# Interface mutations in an antibody Fv designed against PCu(A)C

An arginine projects from one strand of the target site, on a surface that mixes lysines with small and aliphatic side chains. The target is the copper chaperone PCu(A)C from Alphaproteobacteria, and the binder is a 234-residue antibody Fv. All structures and outcomes described here are computational predictions that have not been tested experimentally.

Target sequence: MMRWMMTLLAGLLTAVAADAHEAAGQHGGRTTDVGAYHVELVAKGETVDLFVTNAKQEPVSAGGFKGAAILVLGGKATRIPLAPAEGNRLSGTAPMALGERPKGAVQLTGPDGATANGKLH

Starting design: VH: QVQLVQSGAEVKKPGASVKVSCKGSGYTFTDYHIHWVRQAPGQRLEWIGEINPENGEAKYNQKFKGRVTLTVDISASTAYMELSSLRSEDTAVYYCARESNDPFKEHVLDIWGQGTLVTVSS VL: DVVMTQSPLSLPVTPGEPASISCRSSQSLVDSTGDNLLNWYLQKPGQSPQLLIYGASNRDSGVPDRFSGSGSGTDFTLKISRVEAEDVGVYYCMQSLQEPYTFGQGTKVEIK

Modelled complex:
């Protein structure tokens, strides 16, 4: 029984198609474009995760990437380094527990050394 | 129309205190840290400290710790710097400045007040 | 404290000619993510400081493209490709990597 149903619930990626500035991602985070990549930032507790997909929305191995989340915490921009973790995930630790949707941006350096930024909405 | 407007010039005697005000307008006051910076005649700019208006937490340059107090009045959208035990070397123009909360402008003072001259003389 | 040293301290320039200002820090200004926390401010005569360059090389909104910043680590440069009369004033570099934040001595640019 194909529910899925789960496959079509990849229609959760519809955030890319419907309204770019209010998009929601597959992991319940915020999505934005960073250079040639689509990314989703998930901020939970002190953990910051970034999931990377290509232009076809396919997961891209995090190996060879460097990233940063720049989150406004207490009215102040705070840079959080993100290092490769499992699969398409980069991860880092914030200096304090995070709110649900801190204002911020993502910086990503790809394996080719090119760096791009994307603002979170 | 984003601006910081400071109180007027002050003349003080050694040993007195001064309190300079800095009123923010045209933006949400509690969303941005306020810094204080001074410039004595012919000298470089010198950072005094900063305050988070949302919760009143302040950080100070150790050079001034014990003599400077930073406060805010959220309802008036106004920050204050009080400097006590004034000496002649405290004669300077005192600036308030807003720290940008743009994630791409880390620790950037994007809007400055007009400055307040404080003269300490006997 | 991080010591910031500018040179030259006085820079008379003929209008239309380039200007170059050096800023050196006593320790690296590179943060944990690889960014240089160095900003440039201009204080025009009788005015408050205004932001020109942030993160060593990024122009603030509305800053003319004749201004450019470069450098990394401990050595930074601000260049004005063609000085105009409105560019006169004192230029300051500022580090914001660690407290207390500190400024250079300033470089006075004036038309000769």
């Amino acid at each position: 029984m194909m529910r899925w149903m789960m496959t079509l619930l990849a229609g959760l990626l519809t955030a890319v198609a419907a309204d770019a500035h209010e998009a929601a991602g597959q992991h319940g985070g915020r999505t934005t474009d960073v250079g040639a990549y689509h990314v989703e930032l998930v901020a939970k507790g002190e953990t910051v995760d970034l999931f990377v997909t290509n232009a076809k929305q396919e997961p891209v191995s995090a190996g060879g990437f460097k990233g940063a989340a720049i989150l406004v915490l207490g009215g102040k921009a705070t840079r959080i380094p993100l290092a490769p973790a499992e699969g398409n995930r980069l991860s880092g630790t914030a200096p304090m527990a995070l709110g649900e949707r801190p204002k911020g941006a993502v910086q990503l350096t790809g394996p080719d050394g090119a760096t791009a930024n994307g603002k979170l909405h | 129309q984003v601006q910081l407007v400071q109180s007027g010039a002050e003349v003080k005697k050694p040993g007195a205190s001064v309190k300079v005000s800095c009123k923010g307008s045209g933006y949400t006051f509690t969303d941005y840290h306020i810094h204080w910076v001074r410039q004595a005649p012919g000298q470089r700019l010198e950072w005094i400290g900063e305050i988070n208006p949302e919760n009143g937490e302040a950080k100070y340059n150790q050079k001034f710790k014990g003599r400077v107090t930073l406060t805010v009045d959220i309802s008036a959208s106004t920050a204050y710097m009080e400097l006590s035990s004034l000496r002649s070397e405290d004669t300077a123009v005192y600036y308030c400045a807003r720290e940008s909360n743009d994630p791409f402008k880390e620790h950037v003072l994007d809007i400055w007040g007009q400055g307040t001259l404080v003269t300490v003389s006997s | 404290d991080v010591v910031m040293t500018q040179s030259p301290l006085s820079l008379p320039v003929t209008p239309g000619e380039p200007a170059s200002i050096s800023c050196r820090s006593s320790q690296s200004l590179v943060d944990s993510t690889g960014d240089n926390l160095l900003n440039w401010y201009l204080q025009k005569p009788g005015q408050s400081p205004q932001l020109l360059i942030y993160g060593a090389s990024n122009r603030d909104s509305g800053v003319p493209d004749r201004f450019s910043g470069s450098g990394s680590g401990t050595d930074f440069t601000l260049k004005i490709s063609r000085v105009e009369a409105e560019d006169v004033g004192v230029y300051y570099c500022m580090q914001s990597l660690q407290e207390p934040y500190t400024f250079g001595q300033g470089t006075k640019v004036e038309i000769k």

Numbering is sequential along each chain. Binder residues are marked VH or VL, and unmarked numbered residues belong to the target. In the starting model, Arg79 forms salt bridges with VH Glu106, VL Asp31 and VL Asp35, while Lys76 pairs with VH Glu50 and VH Glu99. In CDR-H3, VH Pro103 rests on Ile70, Gly104 and Ala105, and VH Phe104 on Ala105, Asn117 and Lys119.

Each mutant is built on and compared with the reference, the best design so far, which is initially the starting design.

## 1. VH H35Y

In terms of predicted binding, VH H35Y is a step backward from the reference. The CDR-H1 histidine makes no consistent contact with the target, and the tyrosine cannot be placed reliably, so the contacts do not explain the loss. Histidine is retained.

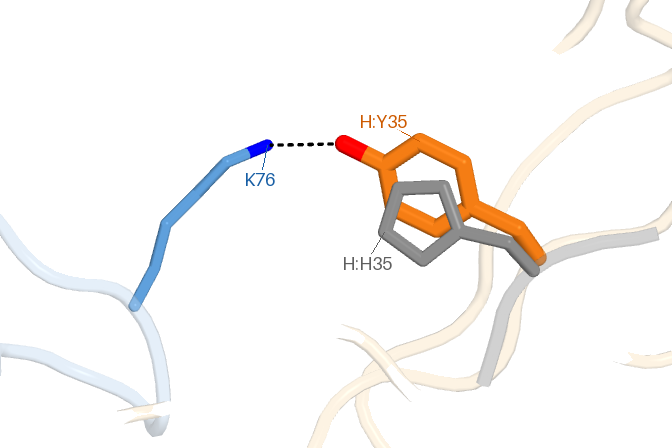
VH H35Y with target Lys76; in the close-ups, the old side chain is gray, the new one orange and target residues blue. Only one of the repeated predictions is pictured each time, with dashes for its possible hydrogen bonds; only those that persist from model to model count as bonds in the text.

## 2. VL D35N

With VL D35N, predicted binding goes up sharply. The CDR-L1 aspartate lies against Arg79 and forms a salt bridge with it. Asparagine keeps the packing without the charge, and VH Glu106 gains contact with Ile70. Because VL Asp31 and VH Glu106 already pair with Arg79, a further carboxylate may cost more in repulsion and desolvation than it returns. This mutant becomes the reference.

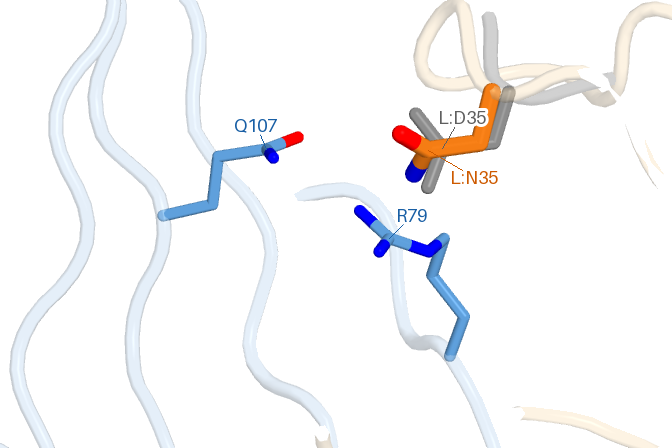
VL D35N with target Arg79 and Gln107.

## 3. VH E99D

VH E99D registers a large drop in computed affinity. The CDR-H3 glutamate lies along Lys76 and pairs with its charge, whereas the aspartate has no dependable modelled position. Since both are acidic, the likely problem is reach, aspartate being one methylene shorter. Glutamate stays.

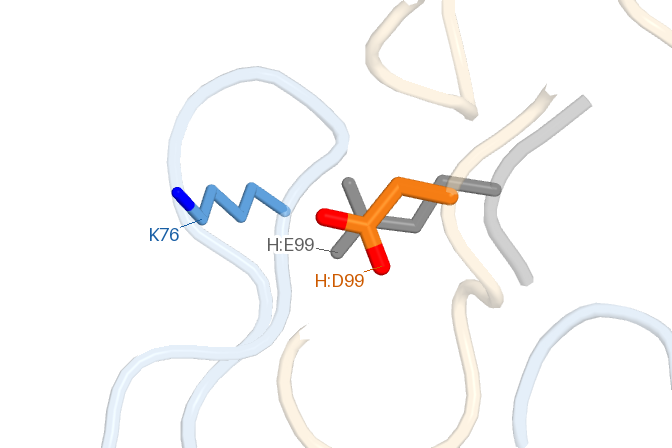
VH E99D with target Lys76.

## 4. VL Y101H

For VL Y101H, modelled binding holds about steady versus the reference. The CDR-L3 tyrosine hydrogen-bonds to Lys76, while histidine makes no lasting target contact. VH Lys59 also comes close to the like-charged Lys76. That both changes are tolerated suggests the tyrosine's hydrogen bond contributes little. The mutation is not carried forward.

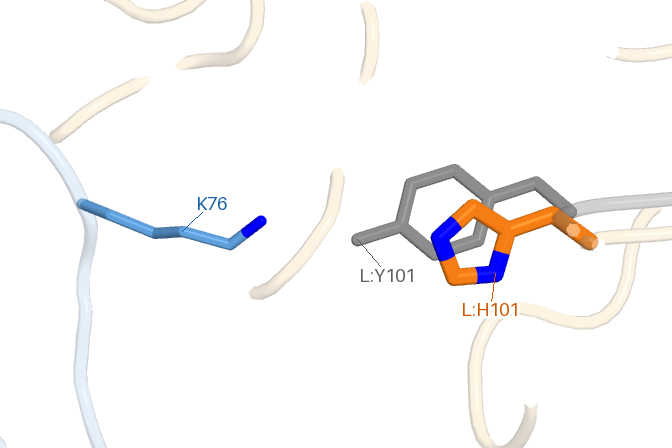
VL Y101H with target Lys76.

## 5. VH H33Y

Should VH H33Y be made, recognition of the target is expected to continue essentially unaltered. The CDR-H1 histidine hydrogen-bonds to the Gly74 backbone and leans on Lys76. Tyrosine gives up that bond and lies across Gly75 and Lys76, so broader packing may offset the lost polar contact. The reference keeps histidine.

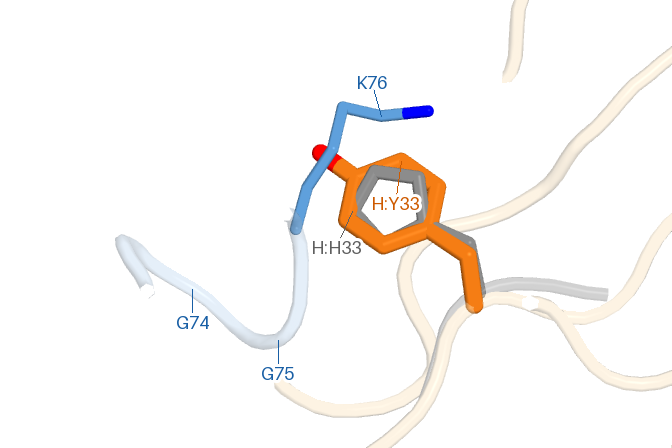
VH H33Y with target Gly74, Gly75 and Lys76.

## 6. VL L37Y

In terms of predicted binding, VL L37Y is a large improvement over the reference. The CDR-L1 leucine has no regular contact with the target, and tyrosine just reaches Arg79. Nearby, VL Asn35 gains a hydrogen bond to Arg79, and VL Asp31 loses its salt bridge to it. The tyrosine's light contact hardly accounts for so large a gain, but the ring may help organize the loop around the arginine. This mutant becomes the reference.

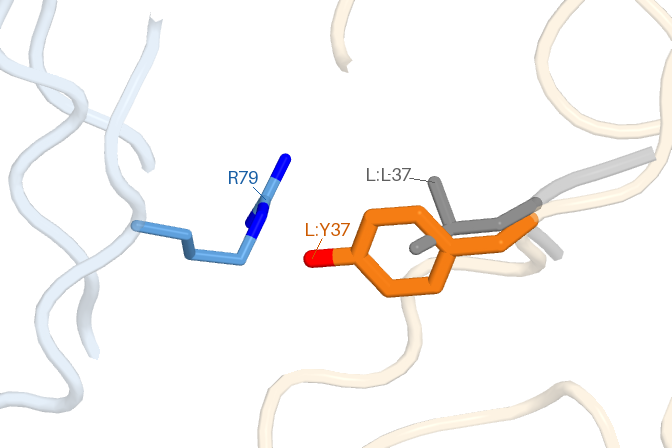
VL L37Y with target Arg79.

## 7. VH E54Q

With VH E54Q, predicted binding stays about where it is. The CDR-H2 glutamate only grazes Gly74, and glutamine settles more closely against it. Elsewhere, a backbone hydrogen bond appears between VL Thr33 and Gln107. The glutamate has no salt bridge to lose, which may be why neutralizing it matters little. The mutation is not kept.

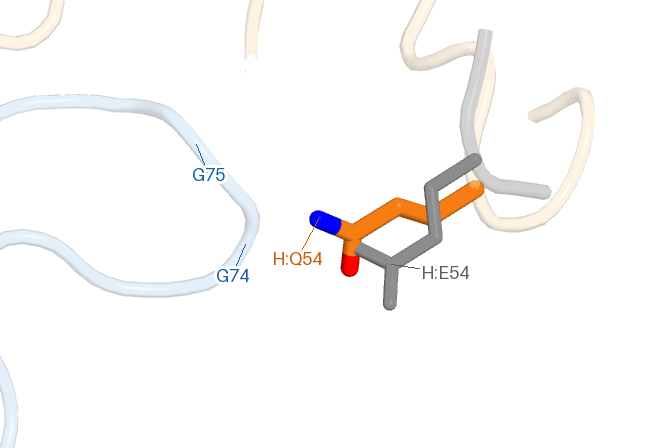
VH E54Q with target Gly74 and Gly75.

## 8. VL D31R

VL D31R registers a drop in computed affinity. In the current reference this CDR-L1 aspartate is only in marginal contact with Arg79, as is the arginine that replaces it. In the mutant, VH Phe104 also loses its packing against Lys119. A positive charge beside Arg79 is plausibly unfavorable even without close contact, because charges interact at a distance. Aspartate is retained.

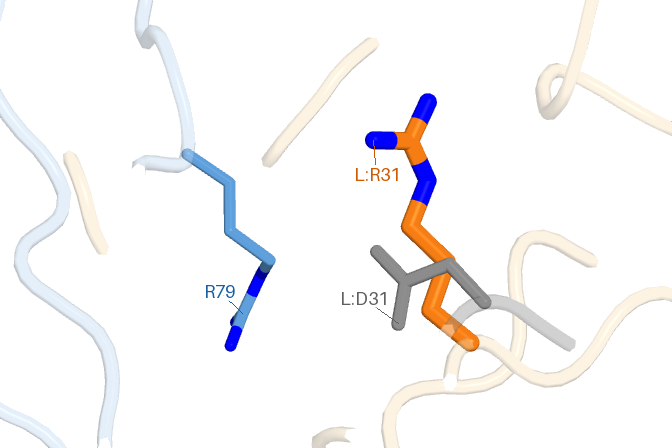
VL D31R with target Arg79.

## 9. VL T33L

For VL T33L, modelled binding improves over the reference. The CDR-L1 threonine sits against Ala68, Arg79 and Pro81 and hydrogen-bonds to Arg79. Leucine instead covers Lys66, Gly67, Ala68 and Gln107, where the small glycine and alanine probably leave room for a larger nonpolar side chain.

Other contacts shift as well. VL Asn35 leaves Arg79 to hydrogen-bond with Gln107, VL Asp31 recovers its salt bridge to Arg79, and VH Asn101 meets Val72. The gain may reflect this rearrangement as well as the leucine's own packing. This mutant becomes the reference.

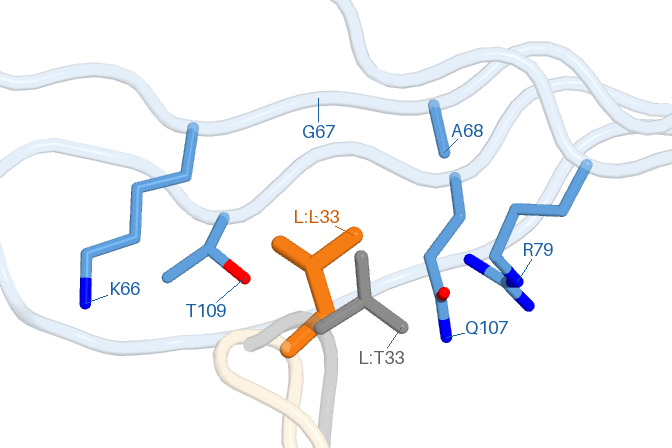
VL T33L, with the old binder superposed on the new pose, beside target Lys66, Gly67, Ala68, Arg79, Gln107 and Thr109.

## 10. VH E106T

Should VH E106T be made, recognition of the target is expected to deteriorate severely. The CDR-H3 glutamate lies against Ile70 and Arg79 and forms a salt bridge with the latter. Threonine merely brushes Ile70, Ala77 and Arg79, and appears to lack both the length and the charge that this position calls for. Glutamate stays.

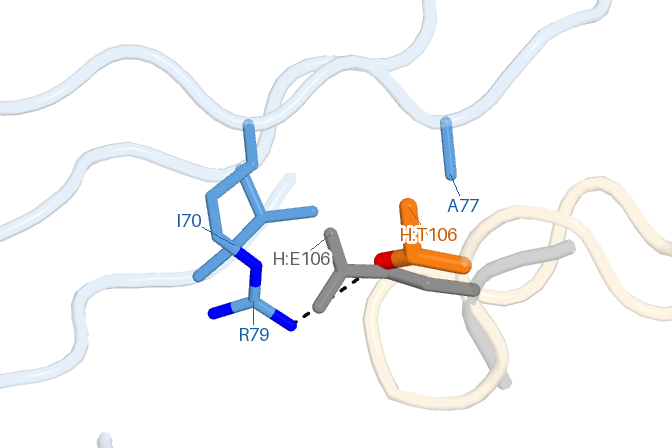
VH E106T with target Ile70, Ala77 and Arg79.

## 11. VL S32N

In terms of predicted binding, VL S32N is neither a clear gain nor a clear loss relative to the reference. The CDR-L1 serine skims Lys66. With asparagine, a backbone hydrogen bond forms to that residue, while VH Asn101 loses contact with Val72. These changes may cancel, or each may be minor. The reference keeps serine.

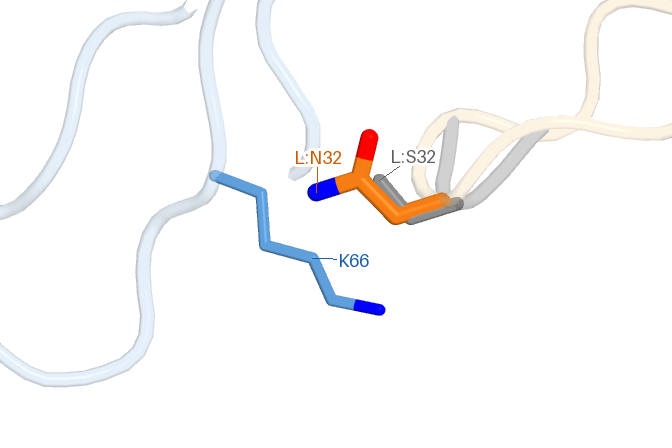
VL S32N with target Lys66.

## 12. VL N35L

With VL N35L, predicted binding goes down sharply. The CDR-L1 asparagine hydrogen-bonds to Gln107, whereas leucine, whose side chain cannot do so, rests against Arg79. Aspartate also touches Arg79 from this position and fares much worse than asparagine, so that contact alone seems insufficient. The variants together suggest a preference for a polar but uncharged side chain. Asparagine is retained.

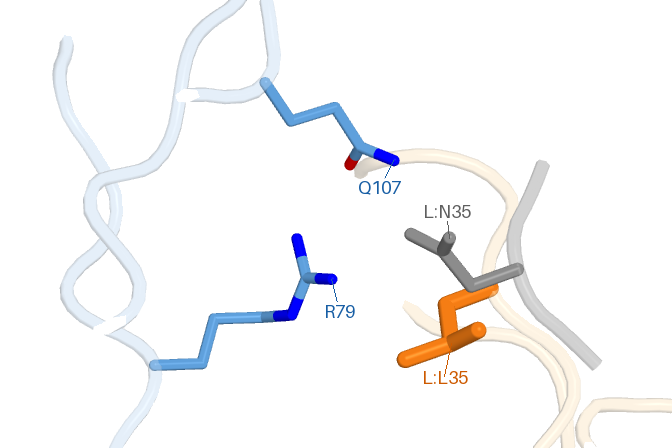
VL N35L with target Arg79 and Gln107.

## 13. VH E106W

VH E106W registers a large drop in computed affinity. Tryptophan preserves this CDR-H3 position's packing against Ile70 and Arg79 but loses the salt bridge. A hydrogen bond from VL Tyr37 to Arg79, present in the current reference, also disappears. VH Asn52 gains a hydrogen bond to the Gly74 backbone and VL Leu33 reaches Arg79, without making up the difference. Since small threonine and bulky tryptophan both fare badly, the missing carboxylate is the likely common cause. Glutamate again stays.

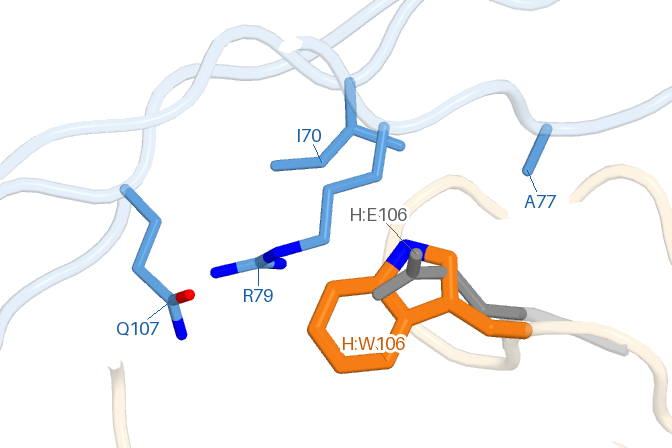
VH E106W with target Ile70, Ala77, Arg79 and Gln107.

## 14. VH D102E

For VH D102E, modelled binding deteriorates versus the reference. The CDR-H3 aspartate lightly touches Ala77, while the longer glutamate forms a salt bridge with Lys103. VH Phe104 trades Lys119 for Ile70 and Gln107, VH Glu106 trades Ile70 for Ala77, and VL Asp31 loses its salt bridge to Arg79. The new ion pair may draw the loop away from a better overall fit. The mutation is not kept.

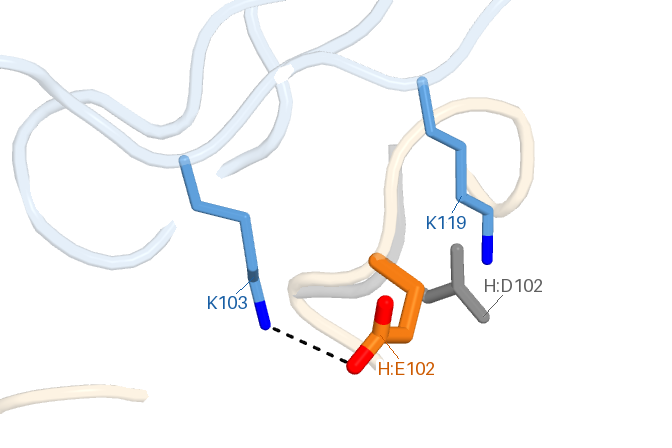
VH D102E with target Lys103 and Lys119.

## 15. VH Y32D

Should VH Y32D be made, recognition of the target is expected to deteriorate greatly. Tyrosine and aspartate both make only glancing contact with Gly75 from this CDR-H1 position, and VH Asn101 loses its contact with Val72. These small changes do not explain so large a loss, although the aromatic ring might support the binder's own loops. Tyrosine is retained.

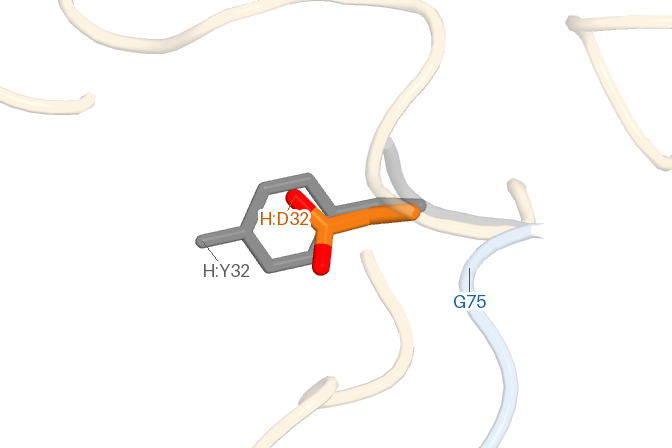
VH Y32D with target Gly75.

## 16. VH H107M

In terms of predicted binding, VH H107M is roughly level with the reference. The CDR-H3 histidine grazes Lys76 and Ala77, and methionine only Lys76. VH Asn101 moves from Val72 to Gly75 as VH Pro103 takes up Val72. VL Asp31 loses its salt bridge to Arg79, and VL Leu33 its contact with Ala68. The interface seems to absorb these shifts, perhaps because neither histidine nor methionine engages the target closely. The reference is unchanged.

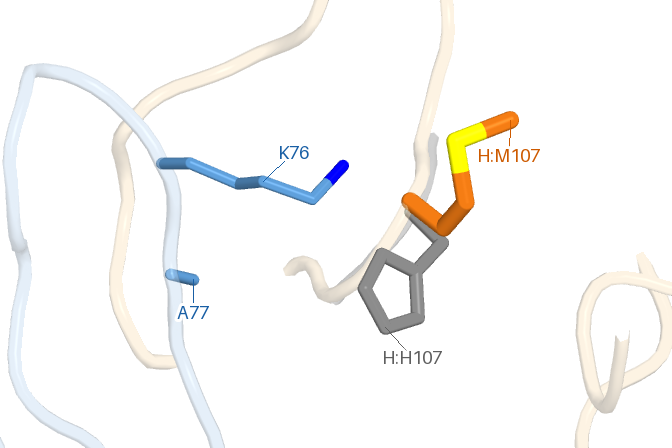
VH H107M with target Lys76 and Ala77.

## Final design

The best design carries VL D35N/L37Y/T33L and an unchanged VH. Its predicted binding is far better than that of the starting design, and its interface is modelled with confidence.

Final sequence: VH: QVQLVQSGAEVKKPGASVKVSCKGSGYTFTDYHIHWVRQAPGQRLEWIGEINPENGEAKYNQKFKGRVTLTVDISASTAYMELSSLRSEDTAVYYCARESNDPFKEHVLDIWGQGTLVTVSS VL: DVVMTQSPLSLPVTPGEPASISCRSSQSLVDSLGNNYLNWYLQKPGQSPQLLIYGASNRDSGVPDRFSGSGSGTDFTLKISRVEAEDVGVYYCMQSLQEPYTFGQGTKVEIK

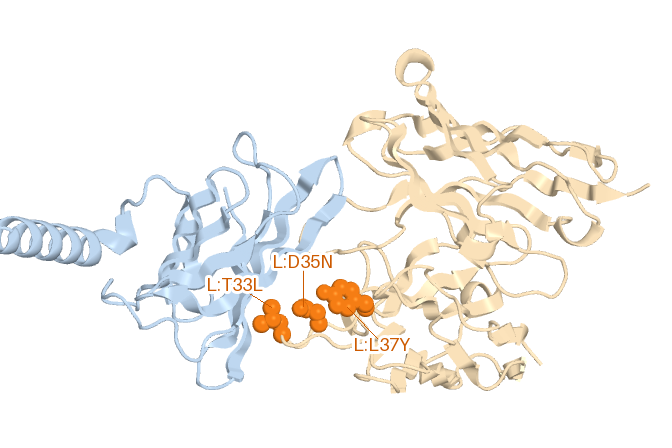
The whole final complex, with the target in pale blue, the binder in pale orange and the side chains that differ from the start as orange spheres.

## What this target wants from a binder

The predictions favor well-placed glutamates against the target's basic residues, with VH Glu106 at Arg79 and VH Glu99 at Lys76. VH Glu50 also pairs with Lys76, VH Asn101 hydrogen-bonds to Lys103, and VH Pro103 and VH Phe104 cover the strands around Ile70 and Ala105, although no mutant tests these positions.

In CDR-L1, the predictions favor mixed chemistry over a cluster of acids. VL Asp31 supplies a negative charge beside Arg79, VL Tyr37 an aromatic side chain that hydrogen-bonds to it, VL Asn35 a neutral amide for Gln107, and VL Leu33 a nonpolar cover for Gly67 and Ala68. VH positions 33, 54 and 107 and VL positions 32 and 101 tolerate the substitutions tried, without clear benefit.

The predictions argue against shortening VH Glu99, removing the charge of VH Glu106, placing a positive charge at VL position 31, or making VL position 35 acidic or hydrophobic. They also favor keeping VH Tyr32, VH His35 and VH Asp102, despite their scant contact with the target. On this basic surface, an added salt bridge is not in itself a predicted gain, and its value appears to depend on how well the surrounding loop still fits.